A phenylalanine sits one residue short of the C terminus of the target, a phage head-tail connector protein from Virgibacillus. Its ring lies in a loop at one end of the binding site, much of which is helical and rich in aromatic side chains.

Target sequence: MEVTEVKNILNNQNIDEGYLSTAIPLFIDYANNYCNQSYEANELPGGVKVFVAKACEYNMQKVGLKSFRMGEVSYSYETDFPKTLKDYLKPYRRVGFN

Starting minibinder, 81 residues: MSYEEKKRIIERRFRRQQRKLIRKLREARKKNAEDVKKDPDSKDAKLSRFVVKMLGIMMKLLNQNFVEDNLELLEEELKRS

Predicted starting complex, target first:
């Protein structure tokens, strides 16, 4: 999944490319761990691509490219990795009996 | 495949994922410490701190996923009886 693809999905060409280069692999790893899958970065299902793009967008403000409070972020991540984001992954989630 | 065999698969996968996340978190913390030492206000320091935070979240979700996987397996087995 490429930086330009994320920008296109989000309809936002102004997102920092250094951030996206760091975040995209991280959220692919997240998606694979949650789904019990081994999707390659160039062969993601459409719903997983949408998850990665929206996760990049959701967490963009937390990187400090804009102001945010550290304590508030800590509380949010324990309860607030949004259900709507995880819902994109649920159809791909398997118990994984090899 | 028996319930016990499926349960062992879930546990083995969880432990493998946990060890991998622990290694990634250790390396991410080391990277962040190095970045902060160079320049705590740099973009690199902010990004490596983000990675540390996100890996911590992934660790909590891994634990939740393990609980969910076991509950789903048990529910499947009870429907077969």
């Amino acid at each position: 999944m490429e930086v330009t693809e994320v920008k296109n999905i989000l309809n936002n060409q102004n997102i920092d490319e250094g951030y996206l280069s760091t975040a995209i692999p991280l959220f692919i790893d997240y998606a694979n761990n949650y789904c019990n899958q081994s999707y390659e970065a160039n062969e993601l299902p459409g719903g997983v691509k949408v998850f990665v793009a929206k996760a990049c967008e959701y967490n963009m403000q937390k990187v400090g490219l804009k102001s945010f409070r550290m304590g508030e972020v800590s509380y949010s991540y324990e309860t607030d990795f949004p259900k709507t984001l995880k819902d994109y992954l649920k159809p791909y989630r398997r118990v994984g009996f090899n | 495949m028996s319930y016990e065999e499926k349960k062992r698969i879930i546990e083995r996968r969880f432990r493998r994922q946990q060890r991998k996340l622990i290694r990634k978190l250790r390396e991410a913390r080391k990277k962040n410490a190095e970045d902060v030492k160079k320049d705590p206000d740099s973009k690199d320091a902010k990004l490596s701190r983000f990675v540390v935070k996100m890996l911590g979240i992934m660790m909590k979700l891994l634990n939740q996923n393990f609980v969910e996987d076991n509950l789903e397996l048990l529910e499947e087995e009870l429907k077969r009886s």

All structures and binding effects described here were computed, not measured.

The binder's first helix met that phenylalanine, F97, through M1, K6, I9 and I10. Its second helix ran along the target's helical face, placing F50 among target Y19, A23, L26, F27, N59 and V63, and offering acidic side chains to target R93. Each step mutated the template, the best binder so far, and was judged against it.

## Step 1: K53D and I57F

Together, K53D and I57F were predicted to weaken binding. Binder position 53 lost its packing on target M70, while the new ring reached target T79, D80 and F81. The binder shifted, and the added packing brought no net benefit.

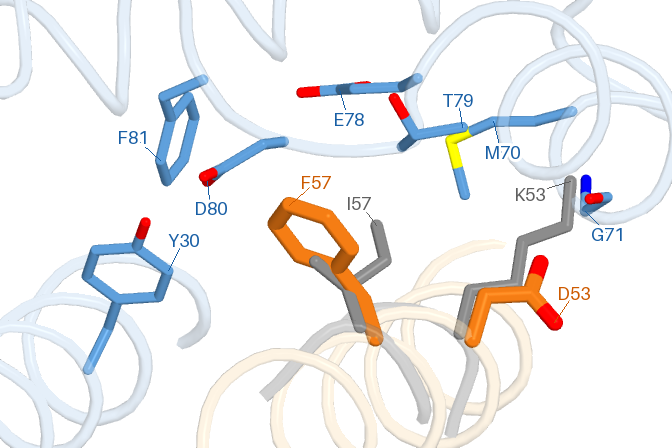
I57F and K53D near target M70, T79, D80 and F81, with old side chains gray, new ones orange and target residues blue. Dashes in these pictures mark polar contacts in a single prediction; a bond that most other predictions lack is treated as absent in the text.

## Step 2: I10Y, F50L and N65E

This combination was predicted to be strongly deleterious. No reliable complex emerged. The original side chains had met target F97, the pocket around F27, and Y34, respectively, so any of these sites could have been responsible.

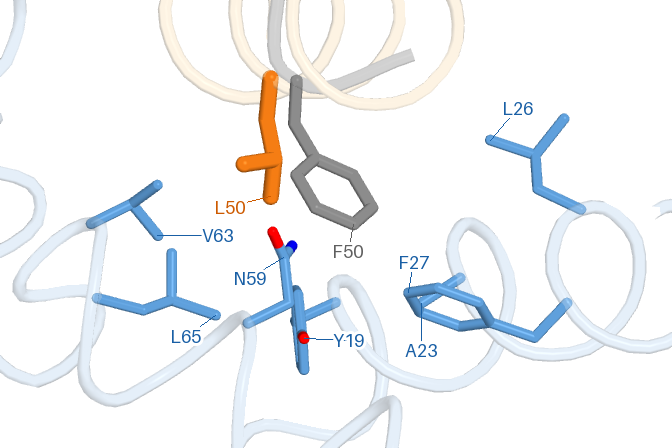
F50L among target Y19, L26, F27 and V63.

## Step 3: R13N, K46Q and M58T

The predicted effect of R13N, K46Q and M58T was neutral. Binder Q46 hydrogen-bonded to the backbone of target R69, but N13 only grazed target G96, and T58 exchanged target D29 and Y30 for N33. Gains and losses may have cancelled.

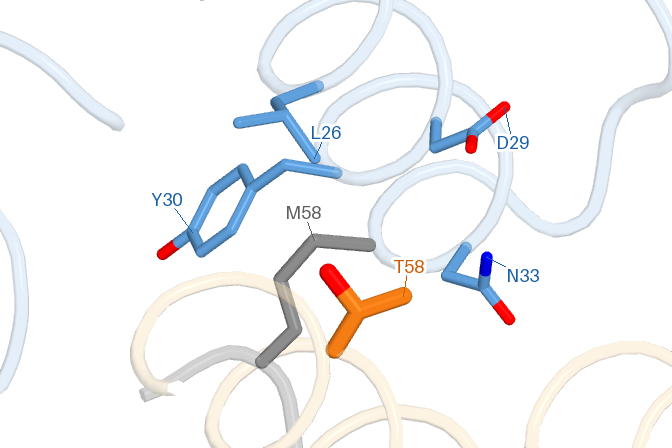
M58T beside target D29, Y30 and N33.

## Step 4: R13N and N65V

With R13N and N65V, the binder was predicted to bind far more tightly, and it became the template. Binder N13 kept the backbone hydrogen bond to target G96, V65 still packed on target Y34, and L61 and L62 gained target N33. Nonpolar valine plausibly suited the tyrosine ring better than asparagine, although neither mutation was tested alone.

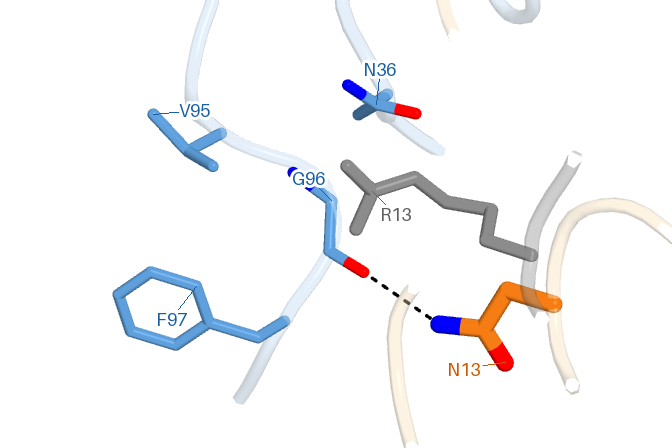
R13N beside target N36, G96 and F97.

## Step 5: F50L, I57N and L61D

These mutations were predicted to diminish binding sharply. Of the phenylalanine's former partners, binder L50 retained only target Y19. Binder D61 formed a salt bridge with target K86 but lay near the like-charged D80, and the binder moved. Lost pocket packing and repulsion were both plausible causes.

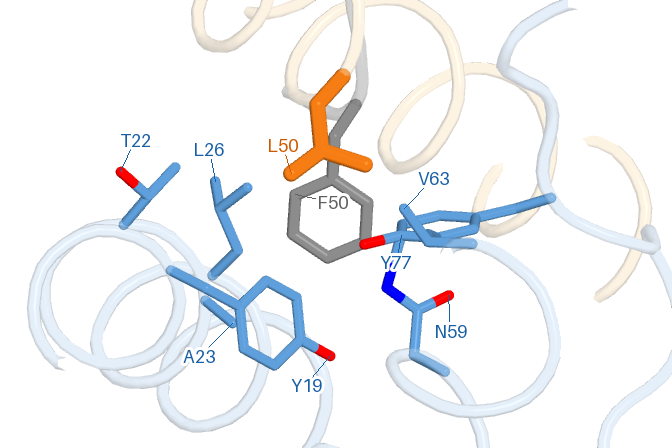
F50L near target Y19, A23, L26 and V63.

## Step 6: K6S, I57V and L61A

The variant carrying K6S, I57V and L61A was predicted to bind more weakly. Binder S6 still met target F97, and V57 reached target E78. Alanine at 61 kept target Y30 but lost N33 and Y34, suggesting that it was too short.

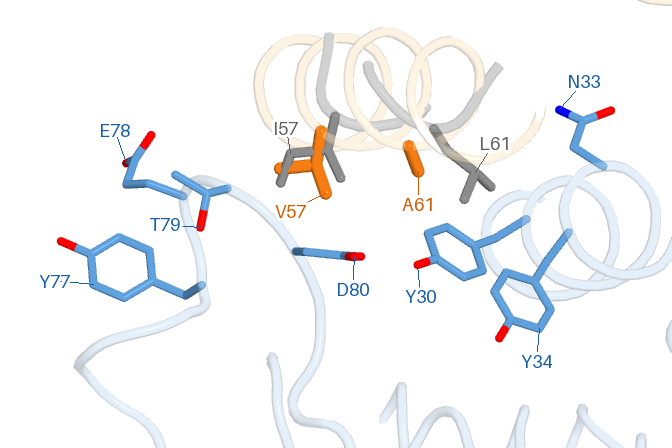
I57V and L61A near target Y30, N33, Y34 and E78.

## Step 7: V51A and L62Q

V51A with L62Q was predicted to weaken binding greatly. Yet binder A51 still touched target L26, and Q62 added a hydrogen bond to its packing on target N33. The contacts did not explain the result.

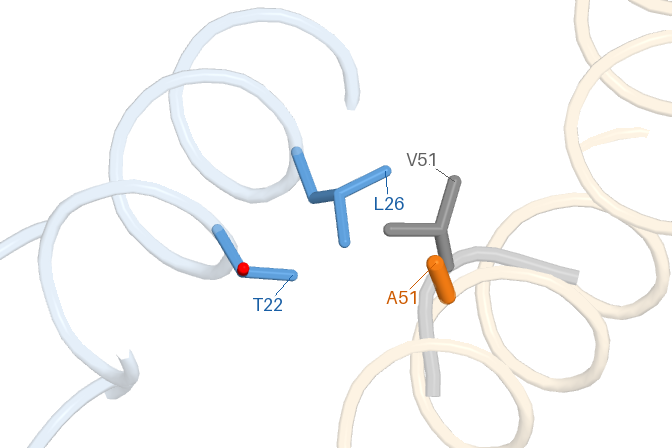
V51A beside target T22 and L26.

## Step 8: K43Y and I57Q

Predicted binding was essentially unchanged by K43Y and I57Q. Binder Y43 replaced the salt bridge to target D16 with a hydrogen bond and packing, while Q57 bonded to the backbone of target T79. The salt bridge therefore appeared replaceable.

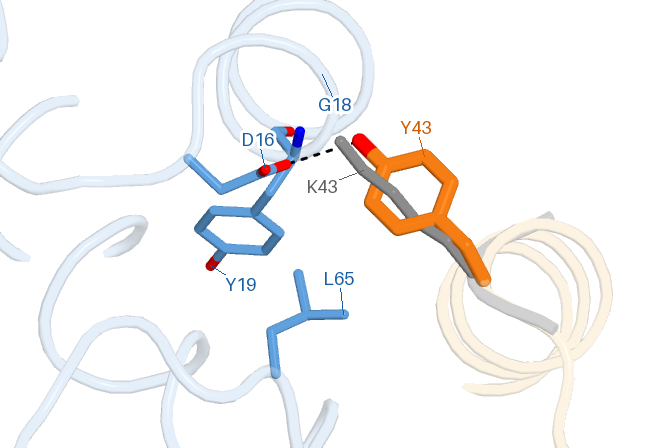
K43Y near target D16, Y19 and L65.

## Step 9: K43A, M54R and L62F

A large predicted loss of binding followed K43A, M54R and L62F. Binder A43 gave up target D16, F62 scarcely reached target N33, and the pose changed. Arginine at 54 lost target F27 and brought a charge beside L26 and F81, probably a poor match for those nonpolar groups.

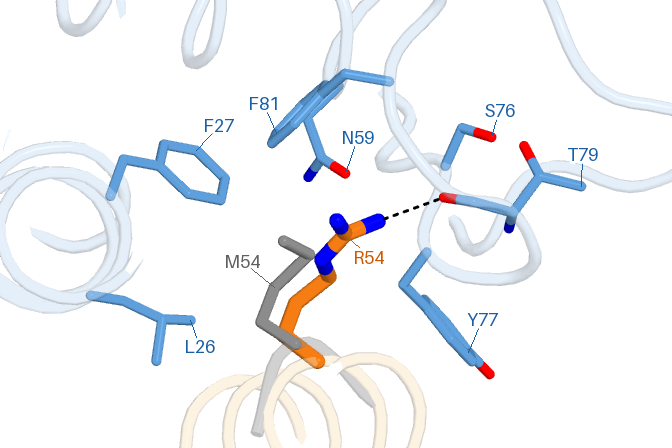
M54R among target L26, F27, T79 and F81.

## Step 10: F50S, L55F and E68V

This set was predicted to be severely deleterious. The binder could not be placed with confidence. Serine presumably left the pocket empty, though a bulkier residue against target L26 or the loss of an acid near target R93 may also have mattered.

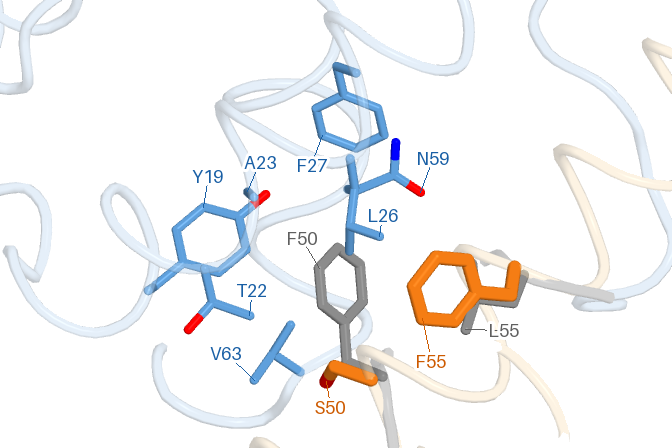
F50S and L55F, overlaid on the template's pose, near target Y19, L26 and F27.

## Step 11: L47V and Q64K

The binder was predicted to bind much more weakly with L47V and Q64K. Its shorter V47 lost target Y19, while K64 packed on target D80. The pose moved and binder I10 left target F97, suggesting effects well beyond the mutated sites.

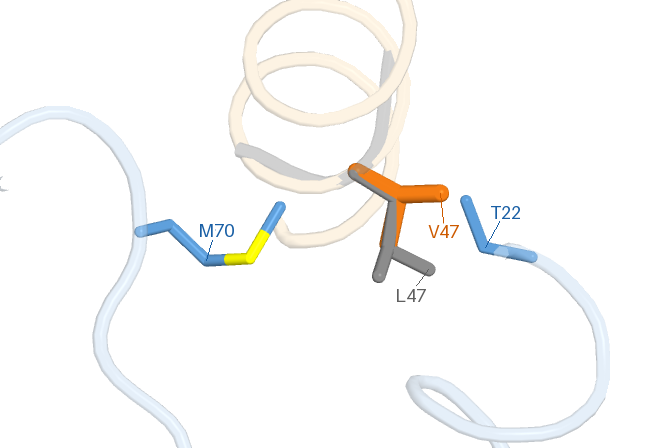
L47V near target T22 and M70, with the old binder overlaid on the new pose.

## Step 12: K6T, L61K and E72I

K6T, L61K and E72I were predicted to diminish binding substantially. Binder T6 lost target F97, and I72 could not keep the salt bridge to target R93. Binder K61 paired with target D80 but approached K86 and lost Y30 and N33. As in step 5, a charge here found both a partner and a likely source of repulsion.

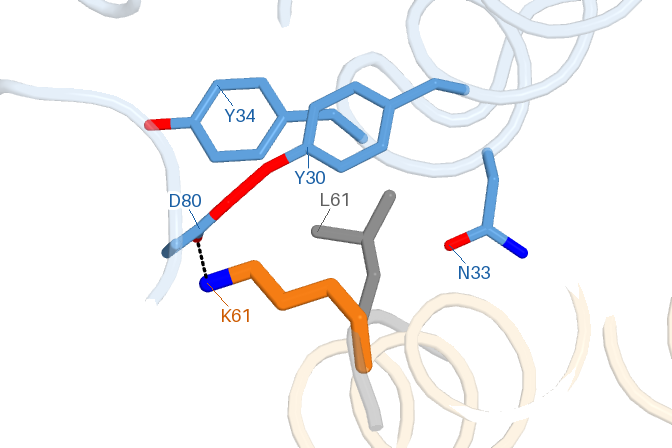
L61K among target Y30, N33, Y34 and D80.

## Step 13: K6Y, V51L and E68Q

These substitutions were predicted to weaken binding drastically. No dependable pose was obtained. Larger side chains may have crowded target F97 or L26, and glutamine removed a charge near target R93, but the effects could not be separated.

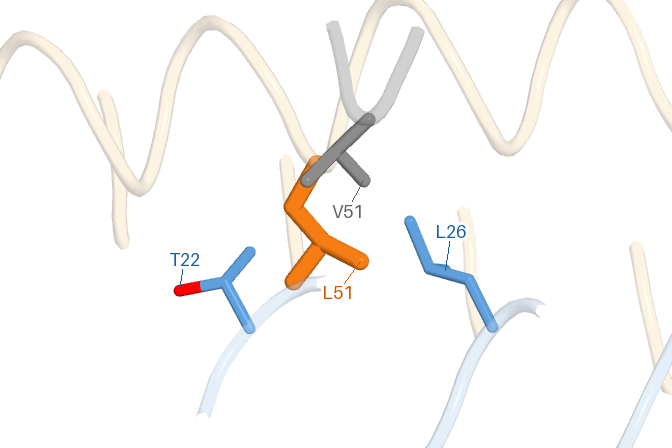
V51L beside target T22 and L26.

## Step 14: V51A, L61M and V65F

The predicted effect of V51A, L61M and V65F was highly deleterious. Binder F65 spread over target Y30, N33 and Y34, leaving M61 with only Y30, while A51 hardly reached target L26. The large ring may have displaced the neighbouring methionine.

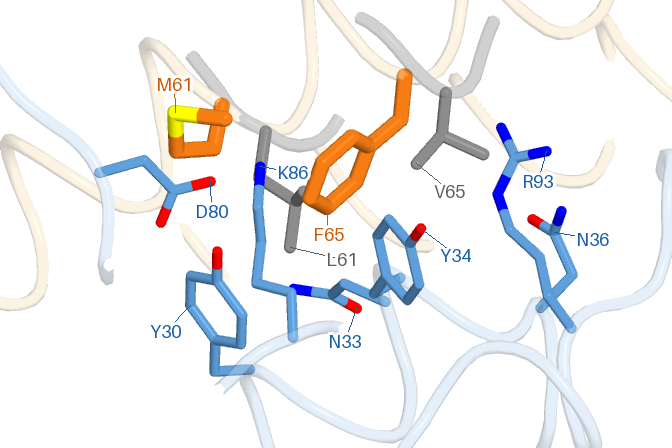
V65F and L61M near target Y30, N33 and Y34.

## Step 15: I9L and F50W

I9L with F50W was predicted to be neutral. Binder L9 stayed on target F97, and W50 kept every partner of the phenylalanine. Set against the leucine and serine variants, this suggested that the pocket favored a large aromatic ring.

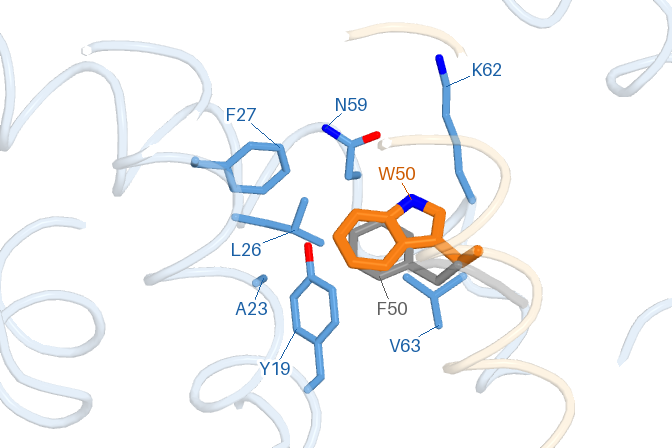
F50W among target Y19, A23, L26, F27, N59 and V63.

## Step 16: Q17F, L62F and Q64R

This variant was predicted to bind far more weakly. Binder F17 gained target D29 and N33, but F62 and R64 made no stable contact. The binder shifted and its F50 lost target A23 and L26, perhaps sacrificing pocket packing for a less useful surface.

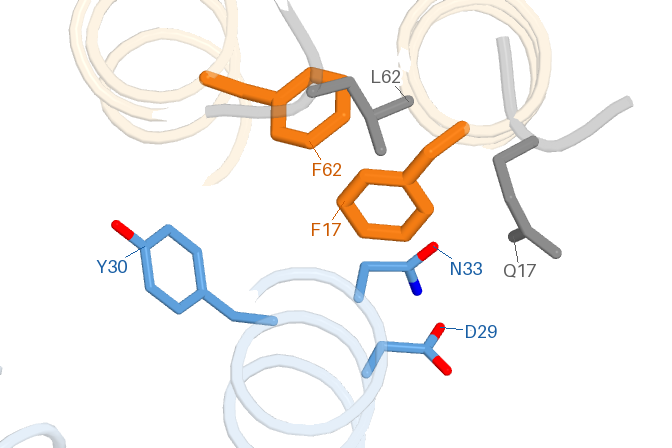
Q17F and L62F near target D29, Y30 and N33.

## Step 17: L47A, V51I and E68D

L47A, V51I and E68D were predicted to diminish binding heavily. The binder's placement was too uncertain to assign contacts. Alanine probably fell short of target Y19, while isoleucine added bulk near target L26 and aspartate had less reach toward target R93.

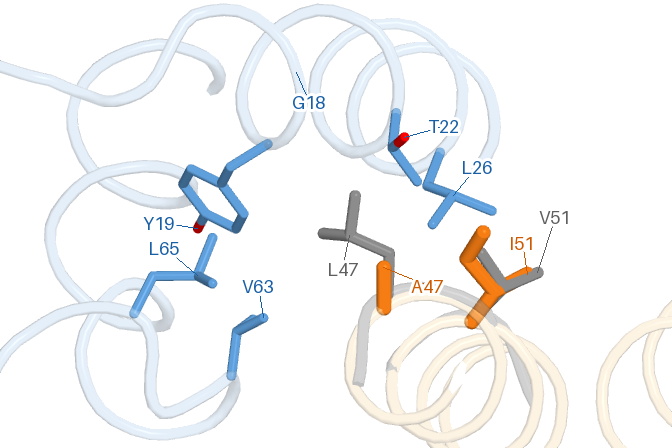
L47A and V51I, overlaid on the template's pose, near target Y19, T22 and L26.

## Step 18: Q17N, M54I and L61M

Q17N, M54I and L61M were predicted to strengthen binding and were carried forward. Binder N17 remained marginal, I54 kept target L26, F27 and F81, and M61 added target D80 to Y30, N33 and Y34. Methionine may have had more room beside binder V65 than beside the F65 of step 14, but no single mutation could be credited.

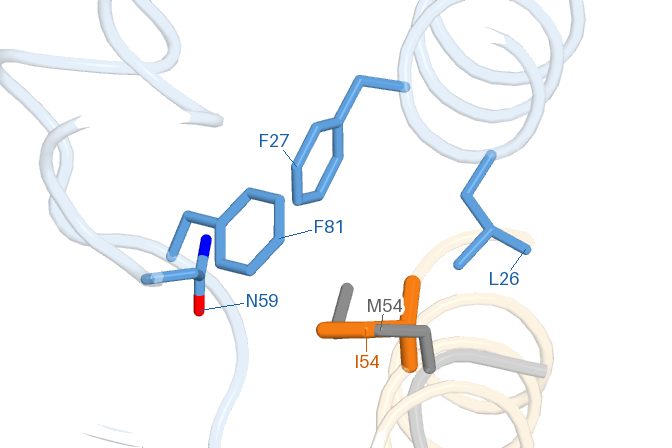
M54I among target L26, F27 and F81.

## The resulting binder

The best design combined R13N and N65V with Q17N, M54I and L61M. It had a confidently modelled interface and was predicted to bind far more tightly than the starting binder.

Final sequence: MSYEEKKRIIERNFRRNQRKLIRKLREARKKNAEDVKKDPDSKDAKLSRFVVKILGIMMKMLNQVFVEDNLELLEEELKRS

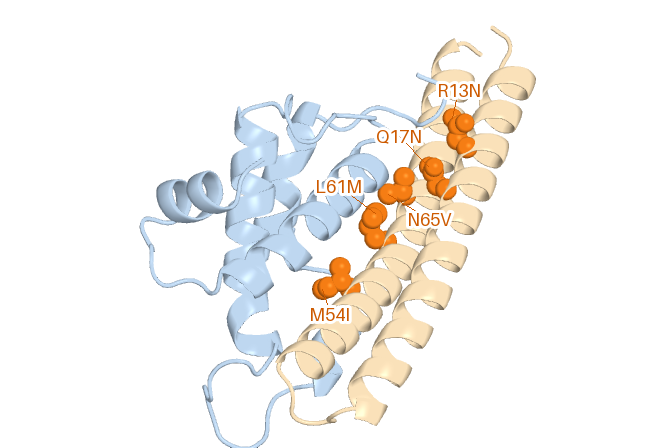
The final complex, with the target pale blue, the binder pale orange and side chains differing from the start as orange spheres.

## What the predictions favored

The predictions favored a nonpolar stripe along the binder's second helix: leucine at 47 against target Y19, phenylalanine or tryptophan at 50 in the pocket, valine at 51 on target L26, and isoleucine or methionine at 54 against target F27 and F81. Further along, they favored methionine or leucine at 61 and valine at 65, covering target Y30 and Y34, with leucine at 62 on target N33.

At the terminal loop, the favored arrangement placed binder K6, I9 and I10 on target F97, N13 at the backbone of target G96, and acids at 68, 69 and 72 around target R93.

Changes to avoid, inferred from combined mutations, were smaller side chains at binder positions 47 and 50, resizing 51, charges at 54, 61 or 64, aromatic rings at 62 or 65, and replacing E68. Added contacts seldom improved predicted binding when the existing packing was disturbed.